Designing a minibinder for a Pedobacter HEPN protein

The target is a HEPN AbiU2-like domain-containing protein from an unclassified Pedobacter, possibly just one domain of it.

Target sequence: MDKTSFPLVILKEIKVLMKELHALLTTNNQIIEIYDYPSALIAYRSISVNEFYFDVMGPTVIGDEIIYRLHLCPTDETNQGISSYDLNIKNLTIRFKEWIELMKEYDSFSFTDDDVITKQYETEFYSDWEILDEDADDKAFEPDKQVLLYNWLTLLEHDLKSNEMVQEDDQIVEETAQLRADIQNLTKRQFILRFAKLMSKVKKTGLKLLYDVFDMAKKEALKKLLYGGIDVIGDITQHIHLL

Starting binder: MQEIIDFLKNLRDRQGYGDIFQDSIDFFEDNLGMLIYDALSEAIEMAENDPNPSDTEIRVLKAFRDSGAGQ

Predicted starting complex, target first:
Amino acid sequence: MDKTSFPLVILKEIKVLMKELHALLTTNNQIIEIYDYPSALIAYRSISVNEFYFDVMGPTVIGDEIIYRLHLCPTDETNQGISSYDLNIKNLTIRFKEWIELMKEYDSFSFTDDDVITKQYETEFYSDWEILDEDADDKAFEPDKQVLLYNWLTLLEHDLKSNEMVQEDDQIVEETAQLRADIQNLTKRQFILRFAKLMSKVKKTGLKLLYDVFDMAKKEALKKLLYGGIDVIGDITQHIHLL
Amino acid sequence: MQEIIDFLKNLRDRQGYGDIFQDSIDFFEDNLGMLIYDALSEAIEMAENDPNPSDTEIRVLKAFRDSGAGQ
Repeated sequence: MDKTSFPLVILKEIKVLMKELHALLTTNNQIIEIYDYPSALIAYRSISVNEFYFDVMGPTVIGDEIIYRLHLCPTDETNQGISSYDLNIKNLTIRFKEWIELMKEYDSFSFTDDDVITKQYETEFYSDWEILDEDADDKAFEPDKQVLLYNWLTLLEHDLKSNEMVQEDDQIVEETAQLRADIQNLTKRQFILRFAKLMSKVKKTGLKLLYDVFDMAKKEALKKLLYGGIDVIGDITQHIHLL
Repeated sequence: MQEIIDFLKNLRDRQGYGDIFQDSIDFFEDNLGMLIYDALSEAIEMAENDPNPSDTEIRVLKAFRDSGAGQ
């Protein structure tokens, strides 16, 4: 946002708005994320369903009131369509809270016991591999860990591609490659969240597939990569032999 | 080799590591025809012999060489 786009009084309210929306994002960052939408002041989307969004446009002044244009999807639990509203800061904040609750309900919904079991595995996987570093929400992995994770995911991708349960152009192969490409752009927590979701999809494809590609050797190597000290990471020869 | 160069450039440009990888980037760009293992070994030797070595640079280069990433 360009400081020359608005009078100072409007910039001050935008700062208050951004602070309030950021507080809500911080407590819900496993469900929603900021995404790049050039025309918006700020734009949010569902991590799990990128078609669901909350886009806040620049304000106008009507009388003495500062009004923001909101574009959102879905509108509410009965209407999955797009809606546009003109809202002041108070009502915009209320609407964001409501949209977040709607995103939580979509994320928790399942059609079958298999979907519940898959979500349970995703949750358990995230808990088993959670990064407890104080900077986990702010920083990517250390650069040498990024290289090791890149290689680890390359091996996972090759094993997925060679498994008979995985069809050519399978979504899980593409998602593995995308996670590998994104290592450098993700925080530590974002990486583990996406990795847990990937592995839940591998399990949904087949329990045999999961055991074939995420075997004990890969698990031990990953544990050393994620939780090992500098001395373990600094000698990569030992890690290569485990893989 | 270009994968390794791009990885190092991301560290320089987007992750705030500055120019600690710059000599390695320059070396790899000047030696694109070398076997990747050999180029990494030479870059490691250069980094280890620097009067002011970077542990971060050396660890990253060794991670690439010894893991086979990008090779």

All structures and binding changes here are computed, not measured.

Had F7W and D66K been swapped in, would the binder hold the target more firmly?

Prediction: No, less firmly. In the starting binder, F7 in helix 1 lies against target Q146, V147 and Q184, while D66 in helix 4 touches target T237. The mutant cannot be placed reliably, so its contacts offer no explanation.

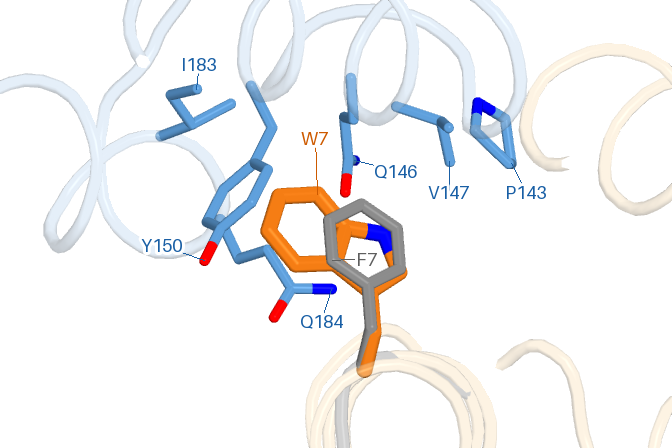
F7W near target Q146, V147, Y150 and Q184, with the old side chain gray, the new one orange and target residues blue. In every panel, a dashed line is a polar contact in that particular model; the discussion ignores those that don't recur across predictions.

Does D66K alone show enhanced affinity over the running best, still the starting design?

Prediction: No, diminished. K66 gives up the contact with target T237, binder Q15 loses its hydrogen bond to the backbone of target Q184, and binder A69 leaves target N151. A long, positive side chain seems a poor substitute for the short, negative aspartate.

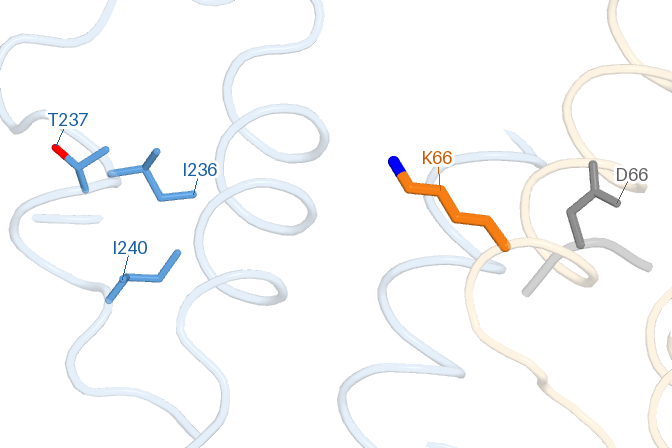
D66K beside target I236, T237 and I240.

How is binding affected by D66Q with S67L?

Prediction: Negatively. Neutral Q66 also loses target T237. Next door, L67 still touches target N151, but the backbone hydrogen bond that S67 made to it disappears. Either swap could be responsible.

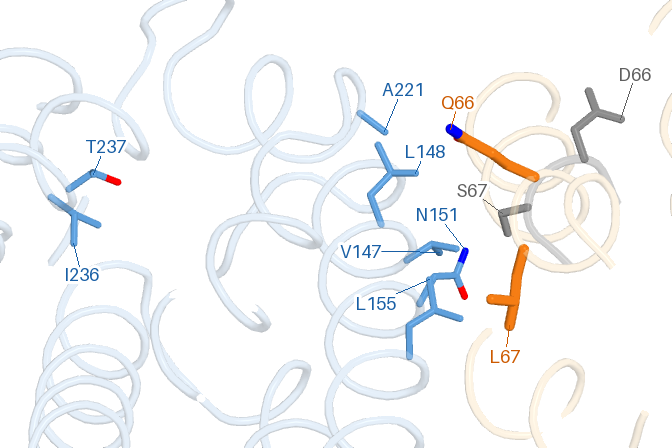
D66Q and S67L near target L148, N151 and T237.

After F64H and S67E, does binding go down?

Prediction: Yes, sharply. In helix 4, binder F64 rests on target V147 and S67 on target N151. The mutant has no dependable placement, but putting a polar ring and a charge into these contacts may be costly.

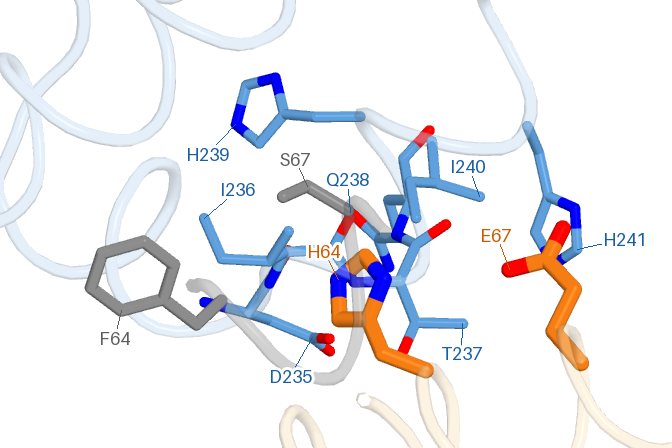
F64H and S67E laid onto the earlier design's pose, near target I236, T237 and H241.

If we swap in F7K and S67T, does the binder hold on any differently?

Prediction: Yes, it loses much of its hold. How it sits is uncertain. Lysine puts a charge where the ring of F7 covered target V147, a plausible penalty, though the extra methyl of T67 may also matter.

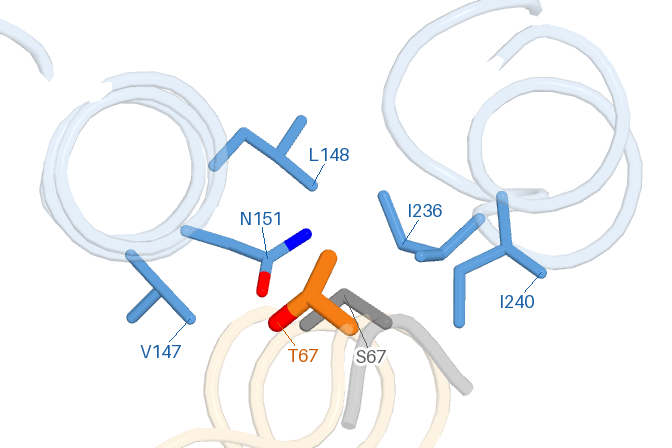
S67T laid onto the earlier design's pose, near target V147, L148 and N151.

With R59P, would the binder grip more firmly?

Prediction: No, less firmly. Binder R59 in helix 4 forms a salt bridge with target D144. Proline still touches D144 but cannot pair with its charge, and it tends to disrupt helices. A new backbone hydrogen bond between binder D66 and target H241 apparently does not compensate.

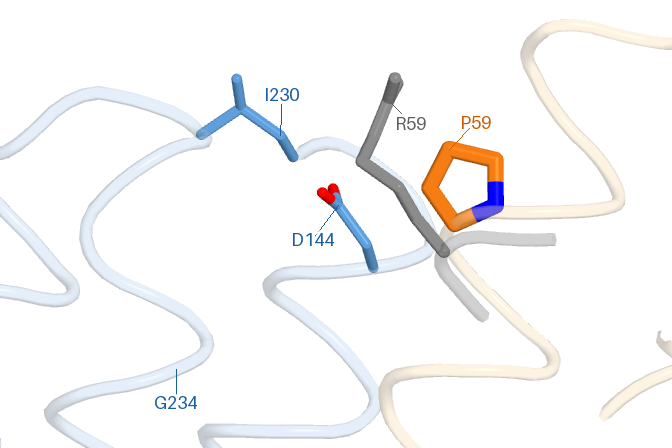
R59P near target D144, I230 and G234.

Does the V60L mutant show enhanced affinity?

Prediction: No, diminished. Binder V60 in helix 4 meets target P143 and D144, whereas L60 keeps only P143. Binder A63 picks up D144, but binder E3 loses its hydrogen bond to target Y150 and binder A69 leaves target N151. The larger leucine may nudge the binder out of position.

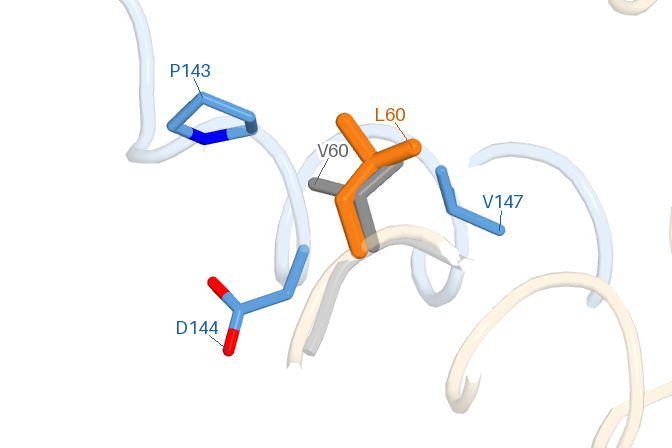
V60L beside target P143, D144 and V147.

What do F7W and A69F together do to binding?

Prediction: They strengthen it, and both are carried forward. W7 keeps the contacts of F7, including a backbone hydrogen bond to target Q184, and adds target Y150. In the binder's tail loop, A69 touched target N151, and F69 reaches Y150 as well. Two larger rings gathering around a tyrosine probably bury more surface, though their shares cannot be separated.

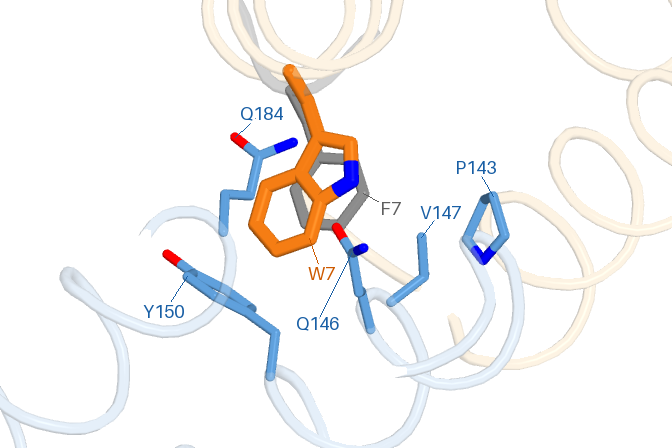
F7W among target P143, Q146, V147, Y150 and Q184.

Does binding go down when L11F is added to this new running best?

Prediction: No, it goes up, and F11 stays. Leucine and phenylalanine at this helix 1 position both lie against target P143, so no new partner explains the gain. Aromatic rings often stack well on proline, which may improve the existing contact.

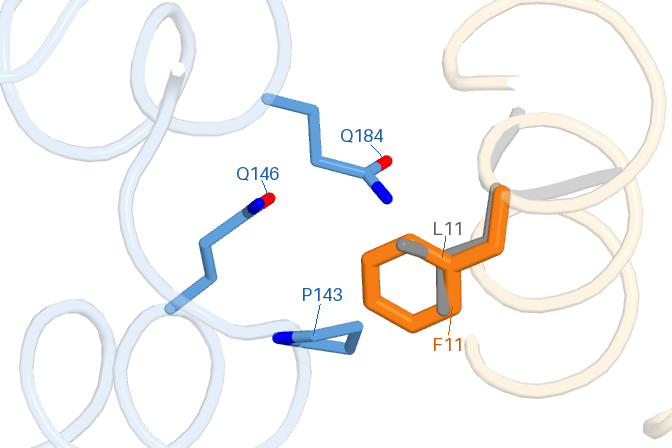
L11F near target P143, Q146 and Q184.

If we swap in E3S and F64L, does the hold change?

Prediction: Yes, it weakens greatly. In helix 1, the short S3 loses the hydrogen bond that E3 made to target Y150. L64 still touches target V147, perhaps less fully than the ring did, and binder A63 slips off target D144. Neither swap can be singled out.

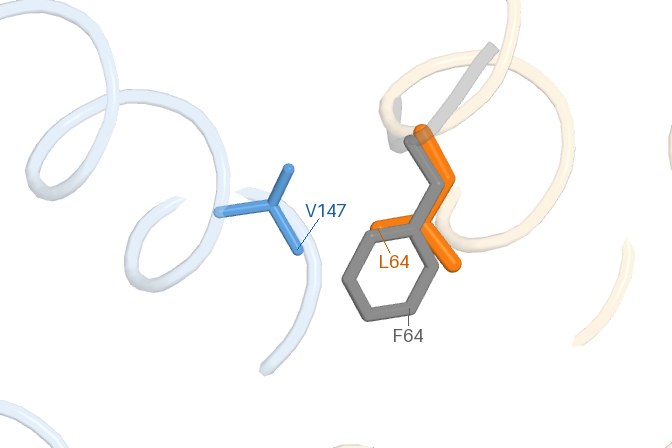
F64L beside target V147.

Would the running best, with its three added rings, hold more firmly with D66K?

Prediction: No, far less firmly. Here binder D66 touches target T237 and hydrogen-bonds through its backbone to target H241. With lysine, the model finds no trustworthy arrangement, so the gains elsewhere do not seem to make this swap tolerable.

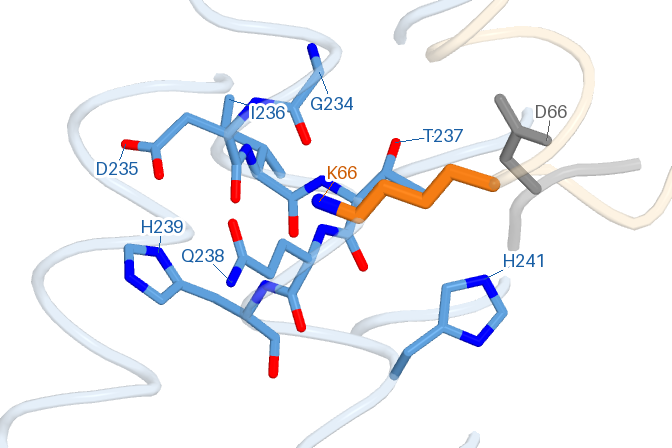
D66K laid onto the earlier design's pose, near target D235, T237 and H241.

Is affinity enhanced by E3M with E57Q?

Prediction: Yes, enhanced, and both join the running best. M3 trades the hydrogen bond to target Y150 for packing against it, and binder F69 gains target V147. Position 57 in helix 4 has no lasting target contact before or after. A flexible, nonpolar methionine on the tyrosine is a plausible cause, but removing the charge of E57 could also contribute.

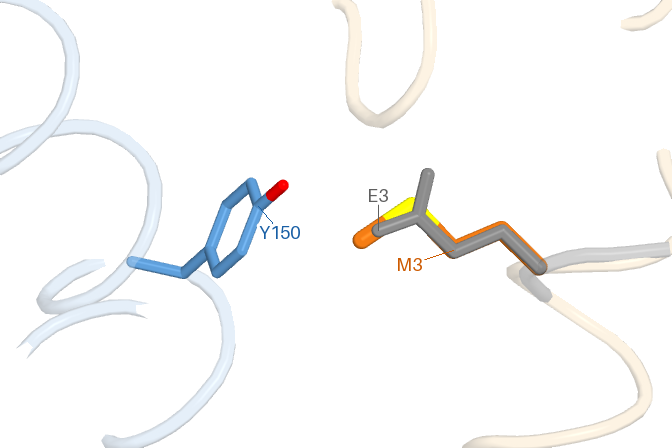
E3M beside target Y150.

How does binding respond to F64M?

Prediction: It hardly does, and F64 is retained. M64 rests on target V147 as the ring did, suggesting that a long nonpolar side chain can do the same job. Binder W7 gains target I183, and binder S67 and F69 add contacts with target N151, without any clear benefit.

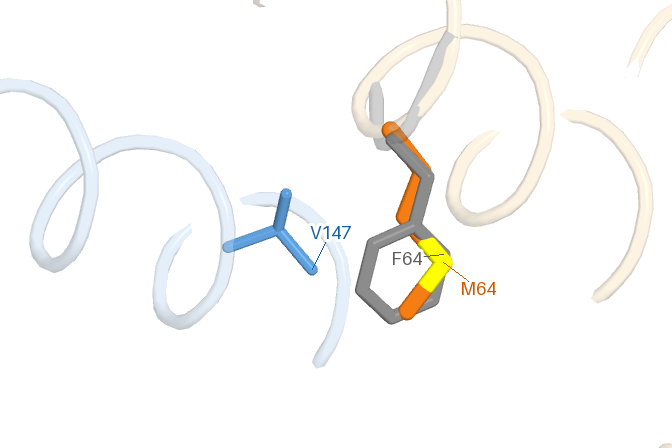
F64M beside target V147, with the old binder laid onto the new pose.

Now that M3 and Q57 are in place, does D66K bring binding down?

Prediction: Yes, steeply. K66 loses target T237, and the neighbouring binder S67 loses its hydrogen bond to target N151. The disturbance appears to spread along the end of helix 4.

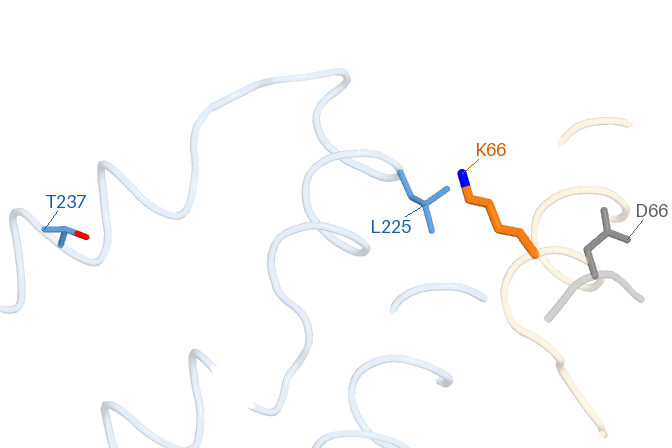
D66K near target L225 and T237.

If we pair R14K with D66K, does the binder hold on differently?

Prediction: Yes, it holds far less well. Binder R14 in helix 1 only grazes target N185, while D66 sits against target T237. The mutant's position is unresolved. D66K alone is already expected to cause a large loss, so little can be learned about R14K.

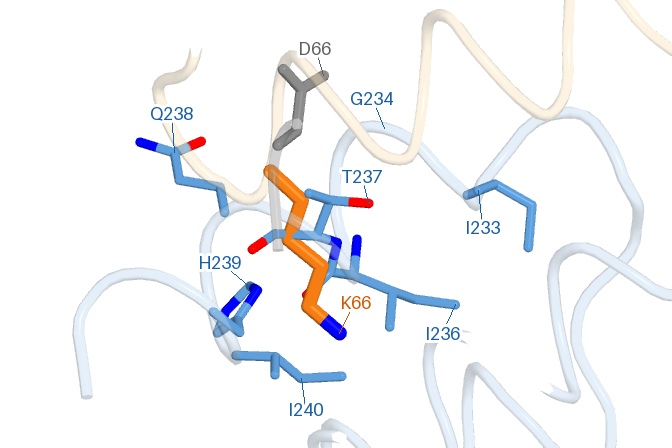
D66K laid onto the earlier design's pose, near target I236, T237 and Q238.

Had D66K come with S67T, would the hold be firmer?

Prediction: No, much weaker. Binder D66 meets target T237, and S67 hydrogen-bonds to target N151 and, through its backbone, to target H241. Threonine keeps a hydroxyl, but the mutant cannot be placed with confidence. D66K could account for the loss by itself.

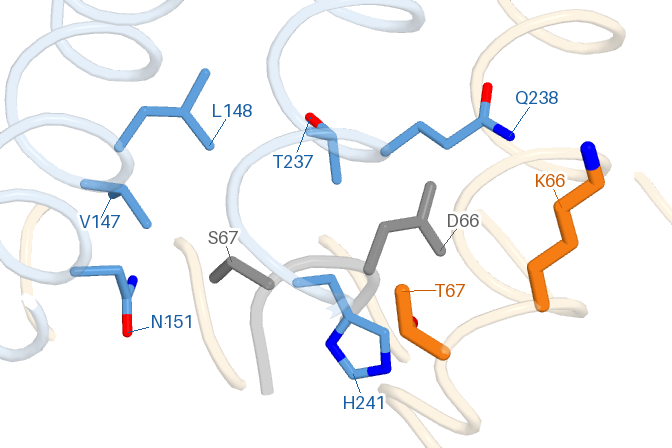
D66K and S67T laid onto the earlier design's pose, near target N151, T237 and H241.

Does the mutant with A63T and F69D show enhanced affinity?

Prediction: No, greatly diminished. Binder A63 in helix 4 nestles against target D144, V147 and L148, and the bulkier T63 loses D144. D69 gives up the contacts of F69 with target V147 and Y150. Binder R59 also leaves target I230, while binder T56 gains target P143. A charge probably suits the ring's nonpolar site poorly, though crowding at 63 may share the blame.

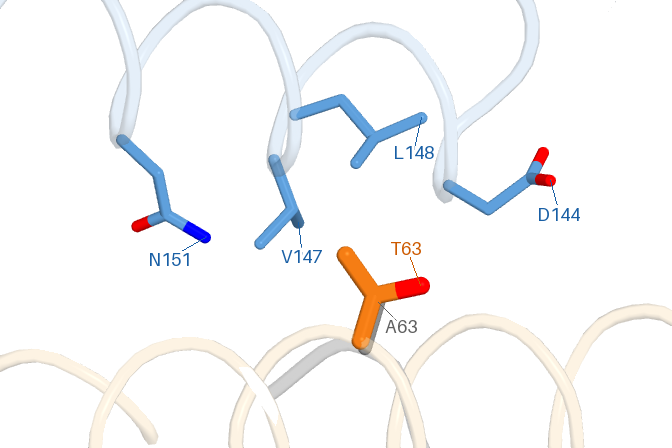
A63T among target D144, V147, L148 and N151.

The best design overall carries E3M, F7W, L11F, E57Q and A69F. It is predicted to bind far better than the start, and its interface is modelled with confidence.

Final binder: MQMIIDWLKNFRDRQGYGDIFQDSIDFFEDNLGMLIYDALSEAIEMAENDPNPSDTQIRVLKAFRDSGFGQ

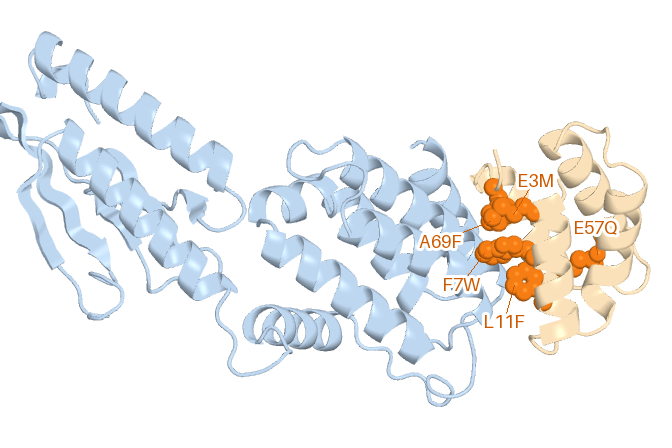
The whole final complex, with the target pale blue, the binder pale orange and side chains that differ from the start as orange spheres.

What does this target want from a binder?

The predictions favor large nonpolar side chains along the target helix running from P143 to N151. Binder M3, W7 and F69 surround target Y150, although each was introduced alongside another swap. Phenylalanine at binder 11, against target P143, is the one gain traced to a single swap. At binder 64, phenylalanine or methionine covers target V147.

The predictions also favor keeping positive R59 opposite target D144, compact V60 and A63 against the target helix, D66 at target T237, and small, polar S67 at target N151. Binder N10, Q15 and Y17, never varied, complete the interface around target Q184, Q146 and P143.

The clearest swaps to avoid are D66K, R59P and V60L, each of which lowers predicted binding alone. Charges at binder 7 or 69, histidine or leucine at 64, serine at 3 and larger residues at 63 or 67 also look unfavorable, but that evidence comes only from paired swaps.